# Side-chain swaps in a minibinder against a host attachment protein

The target is the host attachment protein from Paracoccaceae.

Target sequence: MEKLGLGTWVLVADGRKALFLRSISDKLKPELELVSKHEIDNPPDREHASAPPGKRSGGMGRKGSGVEERDLHGLAEERFAQDLAERLYKLSHRGELARLVIAAPPATLGVLRKAMHPAVAEAVSQEIAKTLTGHDLPSIEALLEADLAKT

Starting binder: MSKEDARALRFKSYMKSSERNRRLYEKAKERARERGYSIADDIDEASLEELKILEKVWDEIYDEE

The two are predicted to dock like this:
């Protein structure tokens, strides 16, 4: 069973919310403090992006904007993850990022991997492909303990 | 792939990952050329050695932003 270690950073994120947590214990049971929280307003005011789809692509009707090849919601989530990677590099550049654990859904992990400076990537000790942002801090600690025990 | 190759690919991906980083890449390329280095115009054609030079210059210009 691997412990987080004192001072390890833990990023718990999804496409719209991120918690930057720091390990405050050198014991096997994780103890985390919340350092910062970031989220985007990925909002209902995208109403025309969510408008009912037209049958444009195959019909006589030539109106409609319901083609779902790419939406503004997905672009915002991509930019959010890129910003998280930049925040991680700021920590690394300041000498504050020795060890990093990331818990996020696969799409967020994918964007982070592409956007990480090599120094940040070298600090990553584990990636957990789970969405933990909906949990309170004690629950996150318990879920991380369980995933770390599997290694 | 070697660890050096993997690092170079990660740095290349990082430079391409946002408009801000692409702008910093152009500044790093310009500064490296001012110092006498030959740097490919197209980032995807940059050699491992060129990427190492760009990474060193990057650290300098990052603090300027």
């Amino acid at each position: 069973m691997e412990k987080l270690g004192l001072g390890t950073w833990v990023l718990v994120a999804d496409g719209r919310k991120a918690l930057f947590l720091r390990s405050i214990s050198d014991k096997l049971k994780p103890e985390l403090e919340l350092v910062s929280k970031h989220e985007i307003d990925n909002p209902p005011d995208r109403e025309h992006a969510s408008a009912p789809p037209g049958k444009r692509s195959g019909g006589m009707g030539r109106k409609g904007s319901g083609v779902e090849e790419r939406d503004l919601h997905g672009l915002a989530e991509e930019r959010f993850a890129q910003d998280l990677a930049e925040r991680l590099y700021k920590l690394s550049h300041r000498g504050e990022l020795a060890r990093l654990v990331i818990a996020a859904p696969p799409a967020t992990l994918g964007v982070l991997r592409k956007a990480m400076h090599p120094a940040v990537a070298e600090a990553v000790s584990q990636e957990i492909a789970k969405t933990l942002t909906g949990h309170d801090l004690p629950s996150i600690e318990a879920l991380l303990e369980a995933d770390l025990a599997k290694t | 792939m070697s660890k050096e190759d993997a690092r170079a690919l990660r740095f290349k991906s990082y430079m391409k990952s946002s408009e801000r980083n692409r702008r910093l890449y152009e500044k790093a390329k310009e500064r490296a050329r001012e110092r006498g280095y030959s740097i490919a115009d197209d980032i995807d054609e940059a050699s491992l050695e060129e990427l190492k030079i760009l990474e060193k210059v990057w650290d300098e210009i990052y603090d300027e932003e």

All structures and effects described here come from computation, not from experiment.

## Mutant 1

The binder receives arginine in place of Lys3 and asparagine in place of Ser17, both in helix 1. Lys3 has no steady partner, while Ser17 makes a backbone hydrogen bond with target Gln82 and rests against Ala115. The mutant is predicted to bind far worse. No reliable binding arrangement emerges to show which swap is responsible, and the starting design remains the template.

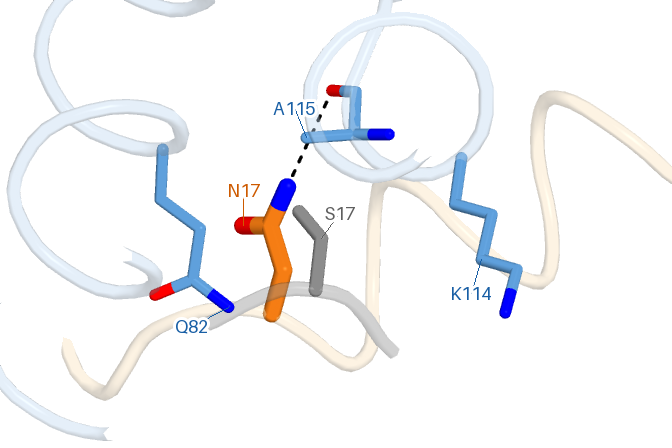
Asparagine (new, orange) in place of binder Ser17 (old, gray), with target Gln82, Lys114 and Ala115 (blue). These views use one predicted model apiece and draw its polar contacts as dashes; some don't hold up in repeat predictions, and the text doesn't count them.

## Mutant 2

Aspartate goes in place of Ser13, asparagine in place of Ser18 and histidine in place of Asp59. Ser13 hydrogen-bonds to the backbone of target Lys114, loop residue Ser18 grazes target Gln82, and Asp59, in helix 3, hydrogen-bonds to target Tyr89. The combination is computed to be favorable and becomes the template.

His59 lies against target His93 and forms a backbone hydrogen bond with it, while binder Tyr14 and Tyr62 gain packing against target Ala115 and Lys90, respectively. These additions may outweigh the several hydrogen bonds lost, though no single swap can be credited.

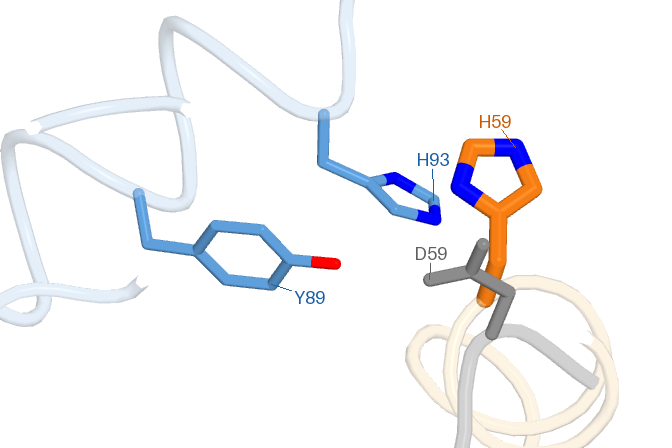
Histidine in place of binder Asp59, with target Tyr89 and His93.

## Mutant 3

This mutant has alanine in place of Ser17 and tyrosine in place of loop residue Asn21. Ser17 only brushes target Gln82 and Lys114, as Asn21 does target Glu86. Predicted binding is much worse. The complex is too uncertain to interpret, although both swaps remove small polar side chains near polar target groups.

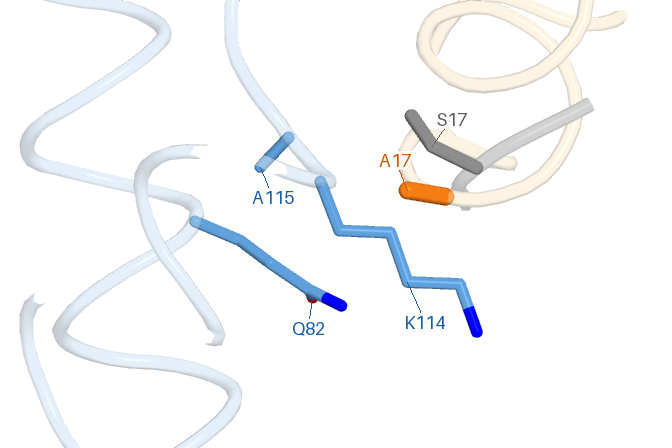
Alanine in place of binder Ser17, with target Gln82, Lys114 and Ala115.

## Mutant 4

Asparagine in place of Ser17 is paired with phenylalanine in place of Trp58, in helix 3. The serine makes glancing contact with target Gln82 and Lys114, and the tryptophan with target Tyr89 and His117. This mutant is predicted to bind better, and both swaps are kept.

Asn17 now packs against target Lys114 and Phe58 against target Tyr89, and binder Asn21 gains a hydrogen bond to target Glu86. The smaller ring may fit more easily beside the tyrosine. Since mutant 1 also carries Asn17, the accompanying swap or the changed template evidently matters.

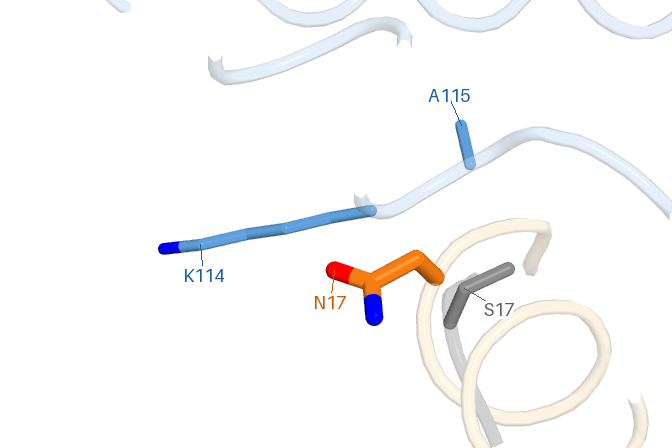
Asparagine in place of binder Ser17, with target Lys114 and Ala115.

## Mutant 5

Helix 3 takes aspartate in place of Glu55 and phenylalanine in place of Tyr62. Glu55 leans on target His117. Tyr62 hydrogen-bonds to target Glu86 and nestles among that residue, Tyr89, Lys90 and His93. The swaps are computed to be strongly unfavorable.

Asp55 hydrogen-bonds to target His117, and Phe62 keeps most of the ring's packing but has no hydroxyl to offer target Glu86. Binder Tyr14 and Asn21 also lose their hydrogen bonds to this carboxylate. Loss of that network is the likely cause, despite a new salt bridge from binder Arg20.

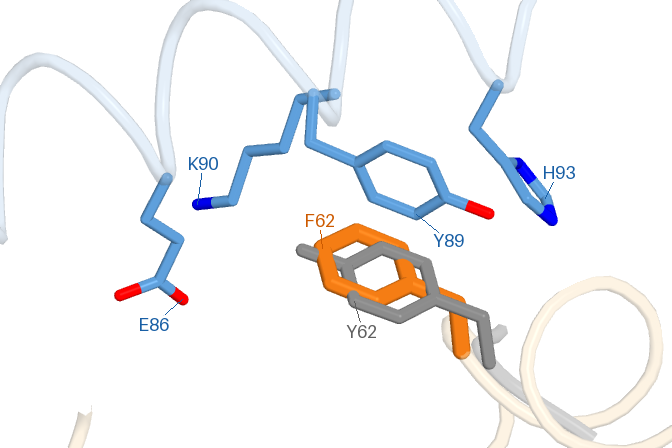
Phenylalanine in place of binder Tyr62, with target Glu86, Tyr89, Lys90 and His93.

## Mutant 6

The swaps are glutamine in place of Arg7 and lysine in place of Arg20. Arg7, in helix 1, lies along target Pro118 and forms a salt bridge with Glu122; loop residue Arg20 touches target Asp83. Much worse binding is predicted, with no dependable placement of the binder. Neutral glutamine cannot make the salt bridge, which may contribute.

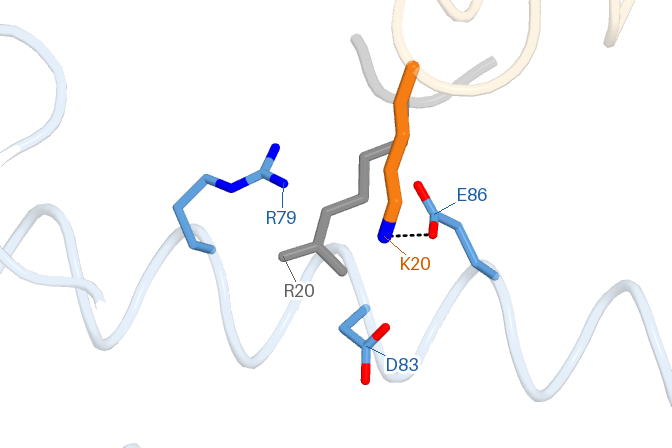
Lysine in place of binder Arg20, with target Arg79, Asp83 and Glu86.

## Mutant 7

Valine stands in place of Asp13 and asparagine in place of Tyr62. Asp13 scarcely reaches target Lys114, whereas Tyr62 spans target Glu86, Tyr89, Lys90 and His93. The computed effect is unfavorable. The binder docks differently, with Val13 against target Leu6 and Asn62 hydrogen-bonded to the backbone of target His93. Removing the ring plausibly takes away an anchor for the earlier orientation.

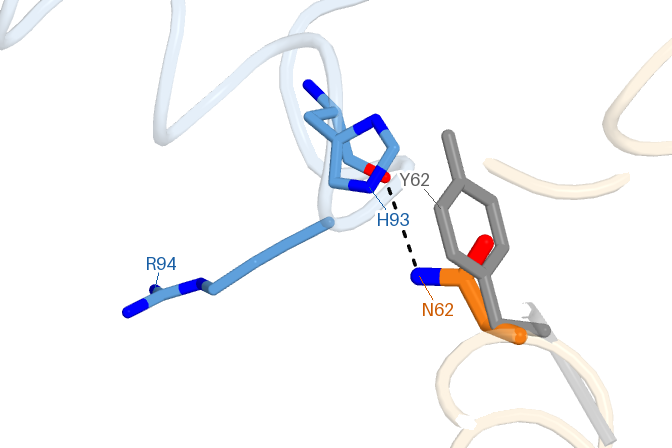
Asparagine in place of binder Tyr62, with target His93 and Arg94 and the template overlaid on the mutant's pose.

## Mutant 8

Helix 1 carries lysine in place of Arg7 and tryptophan in place of Tyr14. Arg7 engages target Pro118 and Glu122, while Tyr14 hydrogen-bonds to target Glu86 and sits against Met116 and His117. The pair is predicted to bind far worse, and its contacts are uncertain. Lysine keeps the charge but has less reach, and tryptophan adds bulk without the hydroxyl, so either could spoil the fit.

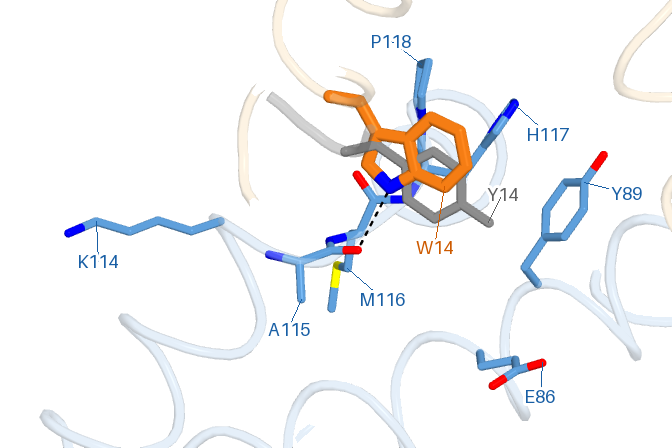
Tryptophan in place of binder Tyr14, with target residues including Glu86, Met116 and His117.

## Mutant 9

Tryptophan is put in place of Arg10, in helix 1, and serine in place of Asn17. Arg10 hydrogen-bonds to the backbone of target Arg113 and contacts Pro118 and Ala121; Asn17 rests on target Lys114. The change is computed to be highly unfavorable, and no well-defined complex results. A rigid indole may substitute poorly for a flexible cation, and serine may give up the asparagine's packing.

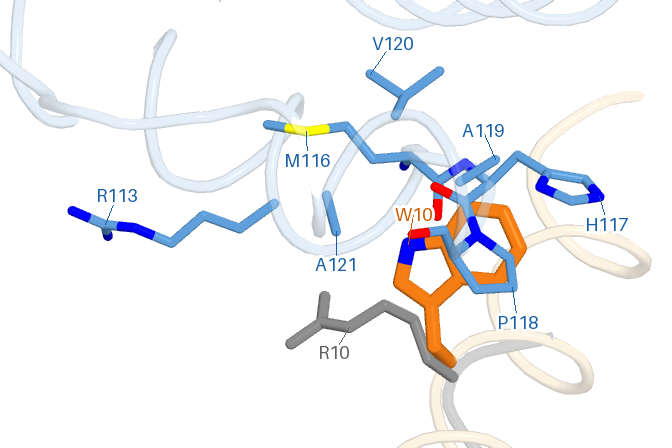
Tryptophan in place of binder Arg10, overlaid on the template's pose near target Arg113, Pro118 and Ala121.

## Mutant 10

This mutant combines alanine in place of Arg7, aspartate in place of Asn18 and glutamate in place of Tyr62. Arg7 pairs with target Glu122, Asn18 hydrogen-bonds to the backbone of target Ala115, and Tyr62 bonds to target Glu86. Binding is predicted to be far worse. No trustworthy geometry is available, but removing a cation and adding two carboxylates probably suits these target glutamates badly.

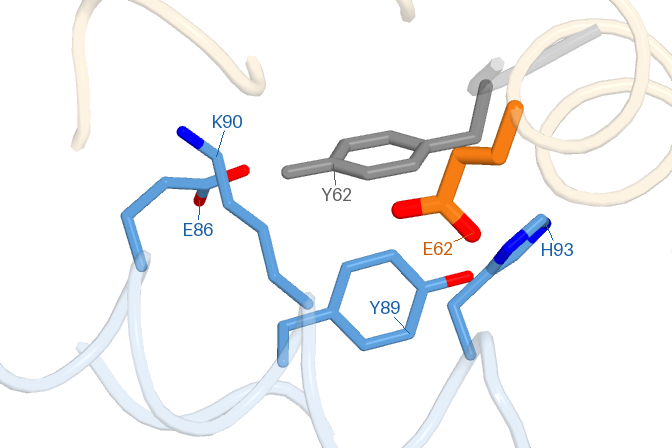
Glutamate in place of binder Tyr62, overlaid on the template's pose near target Glu86, Tyr89, Lys90 and His93.

## Mutant 11

Helix 1 receives tyrosine in place of Arg7 and glutamate in place of Phe11. Both old residues cover target Pro118, with Arg7 also reaching target Glu122 and Phe11 target His117. These swaps are computed to be very unfavorable, leaving the binder's position unresolved. A lost salt bridge and a charge at a ring-packing site are both plausible causes.

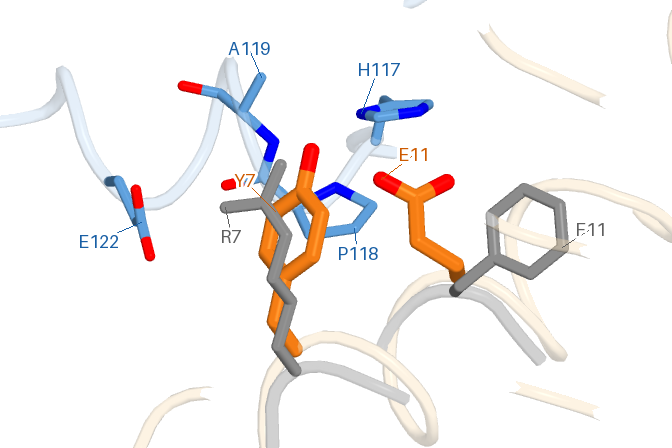
Tyrosine in place of binder Arg7 and glutamate in place of Phe11, overlaid on the template's pose near target His117, Pro118 and Glu122.

## Mutant 12

Isoleucine goes in place of Leu24, in helix 2, and glutamine in place of the terminal Glu65. Neither old residue contacts the target consistently. The mutant is predicted to bind better and becomes the template. The new residues also lack steady target contacts, although binder Asp63 regains a hydrogen bond to target His93. Any effect appears indirect, and the contacts do not explain how it arises.

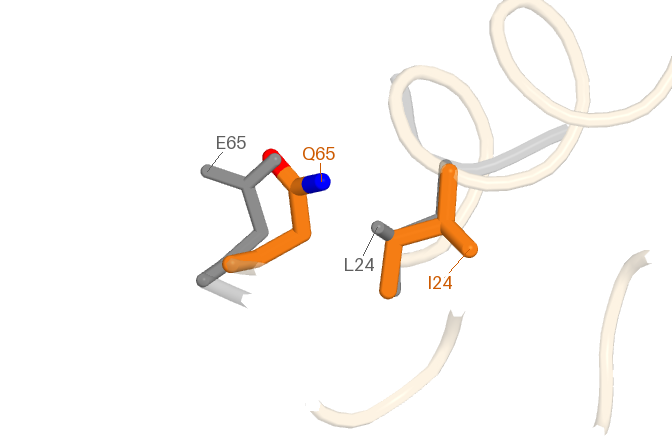
Isoleucine in place of binder Leu24 and glutamine in place of Glu65, with no target residue near enough to draw.

## Mutant 13

The binder has glutamate in place of Arg7 and arginine in place of Tyr14. In the template, Arg7 meets target Pro118 and Glu122, and Tyr14 meets target Glu86, Met116 and His117. The prediction is for far worse binding, without a credible docking arrangement. Glu7 could repel its intended neighbor on the target, Glu122, and Arg14 may fail to reproduce the ring's packing.

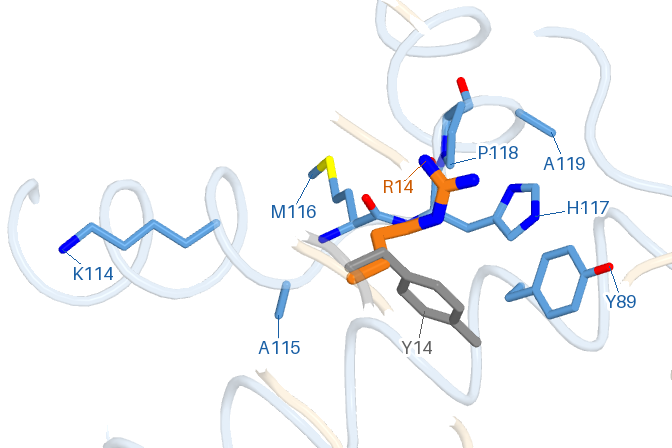
Arginine in place of binder Tyr14, overlaid on the template's pose near target Met116, His117 and Pro118.

## Mutant 14

Alanine in place of Asp13 accompanies serine in place of Ala40. Asp13 skims target Lys114, and loop residue Ala40 has no lasting target contact. The computed result is strongly unfavorable. Neither new residue engages the target steadily, yet binder Asn17 loses its contacts with target Gln82, Lys114 and Ala115. Asp13 may help position this part of helix 1, though Ser40 could also be responsible.

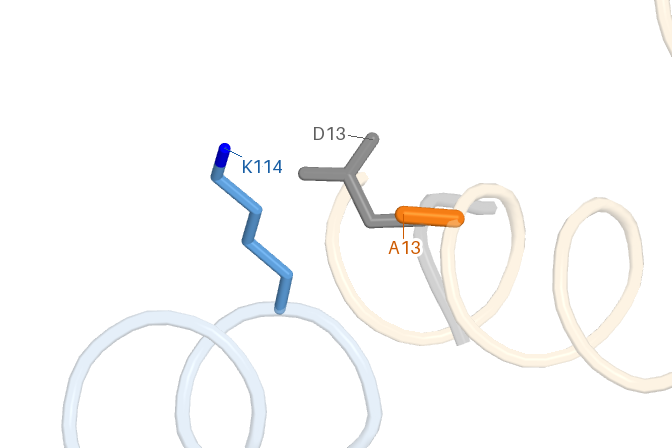
Alanine in place of binder Asp13, with target Lys114.

## Mutant 15

Two loop positions change, with tyrosine in place of Arg20 and threonine in place of Ser38. Arg20 lies against target Asp83 and Glu86, forming a salt bridge with the former; Ser38 has no steady target partner. Better binding is predicted, and both swaps enter the template.

Tyr20 stretches across target Gln82, Asp83 and Glu86 and hydrogen-bonds to Asp83. Binder Tyr14 and Asn18 gain packing, while Phe11, Asn17 and His59 each give up some contact. The broad ring with its polar tip probably repays the lost salt bridge, but its effect is not separated from that of Thr38.

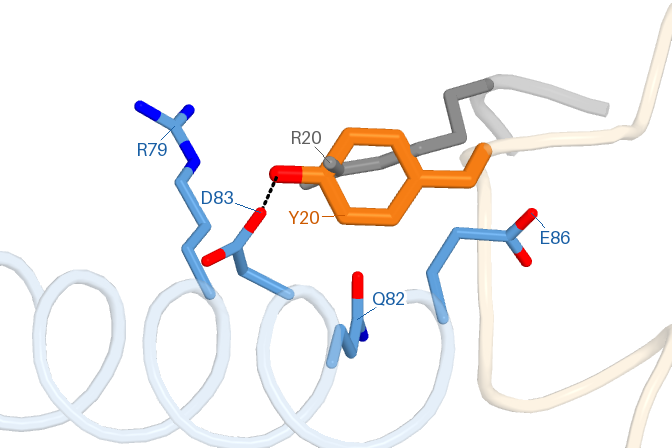
Tyrosine in place of binder Arg20, with target Arg79, Gln82, Asp83 and Glu86.

## Mutant 16

Leucine goes in place of Phe11, serine in place of Asn17 and tryptophan in place of Phe58. Phe11 covers target Pro118, Asn17 contacts target Gln82 and Lys114, and Phe58 abuts target Tyr89. The mutant is predicted to bind much worse, with no reliable contacts to inspect. Undoing both swaps of mutant 4 is a likely factor, as is losing the ring at position 11.

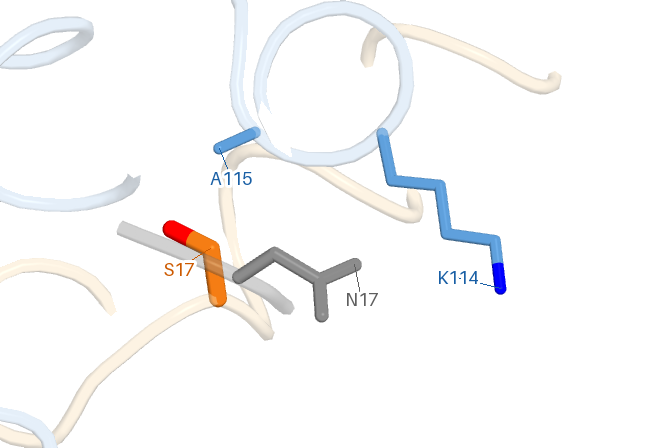
Serine in place of binder Asn17, with target Lys114 and Ala115.

## Mutant 17

Leucine in place of Asn17 is joined by glutamate in place of Asn18. Asn17 has a backbone hydrogen bond with target Gln82 and touches Lys114, while Asn18 bonds to the backbone of target Gln82 and Ala115. The swaps are computed to be highly unfavorable, and the binding mode is uncertain. Neither new side chain can donate hydrogen bonds as an amide does, which may account for the loss.

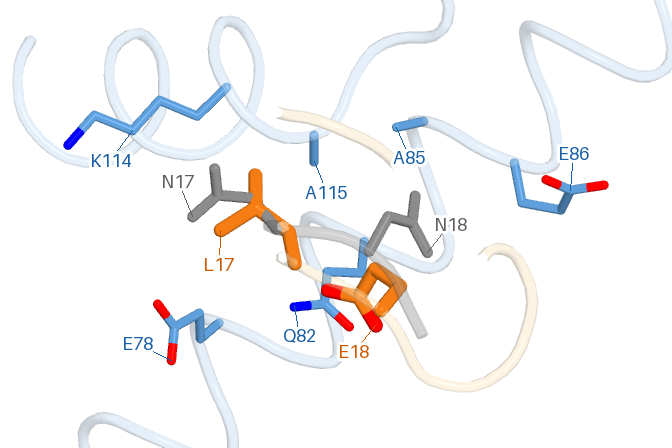
Leucine in place of binder Asn17 and glutamate in place of Asn18, overlaid on the template's pose near target Gln82, Lys114 and Ala115.

## What the target wants from a binder

Mutant 15 is the best design overall and is predicted to bind far better than the start, with a confidently modelled interface.

Final binder: MSKEDARALRFKDYMKNNEYNRRIYEKAKERARERGYTIADDIDEASLEELKILEKVFHEIYDEQ

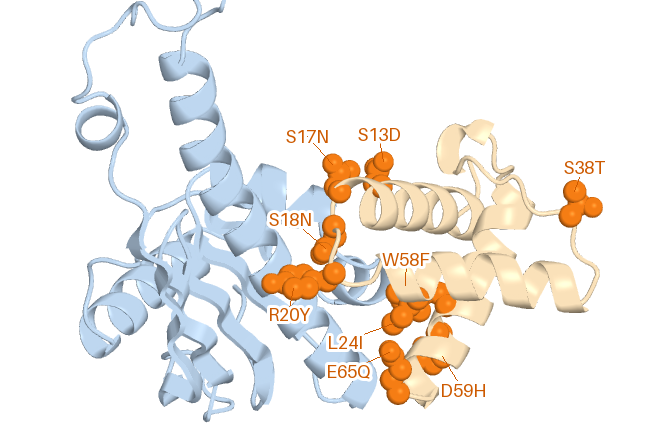
The final complex, with the target pale blue, the binder pale orange and side chains that differ from the start as orange spheres.

Along binder helix 1, the predictions favor arginines at positions 7 and 10, which lie on target Pro118 and pair with Glu122, and aromatic rings at 11 and 14 to cover target Ala115 through Pro118. Asparagines at binder positions 17 and 18 suit target Gln82, Lys114 and Ala115, and tyrosine at 20 suits target Asp83. Target Glu86 takes hydrogen bonds from binder Tyr14, Asn21 and Tyr62. In helix 3, Phe58, Tyr62 and Asp63 together engage target Tyr89 and His93.

Because the swaps come in groups, each individual preference is an inference. The predictions argue against replacing binder Arg7, even with lysine, removing the tyrosines at 14 or 62, or putting carboxylates at 7, 11, 18 or 62. They also favor keeping Asp13, Ile24 and Gln65, although these binder residues make little or no contact with the target.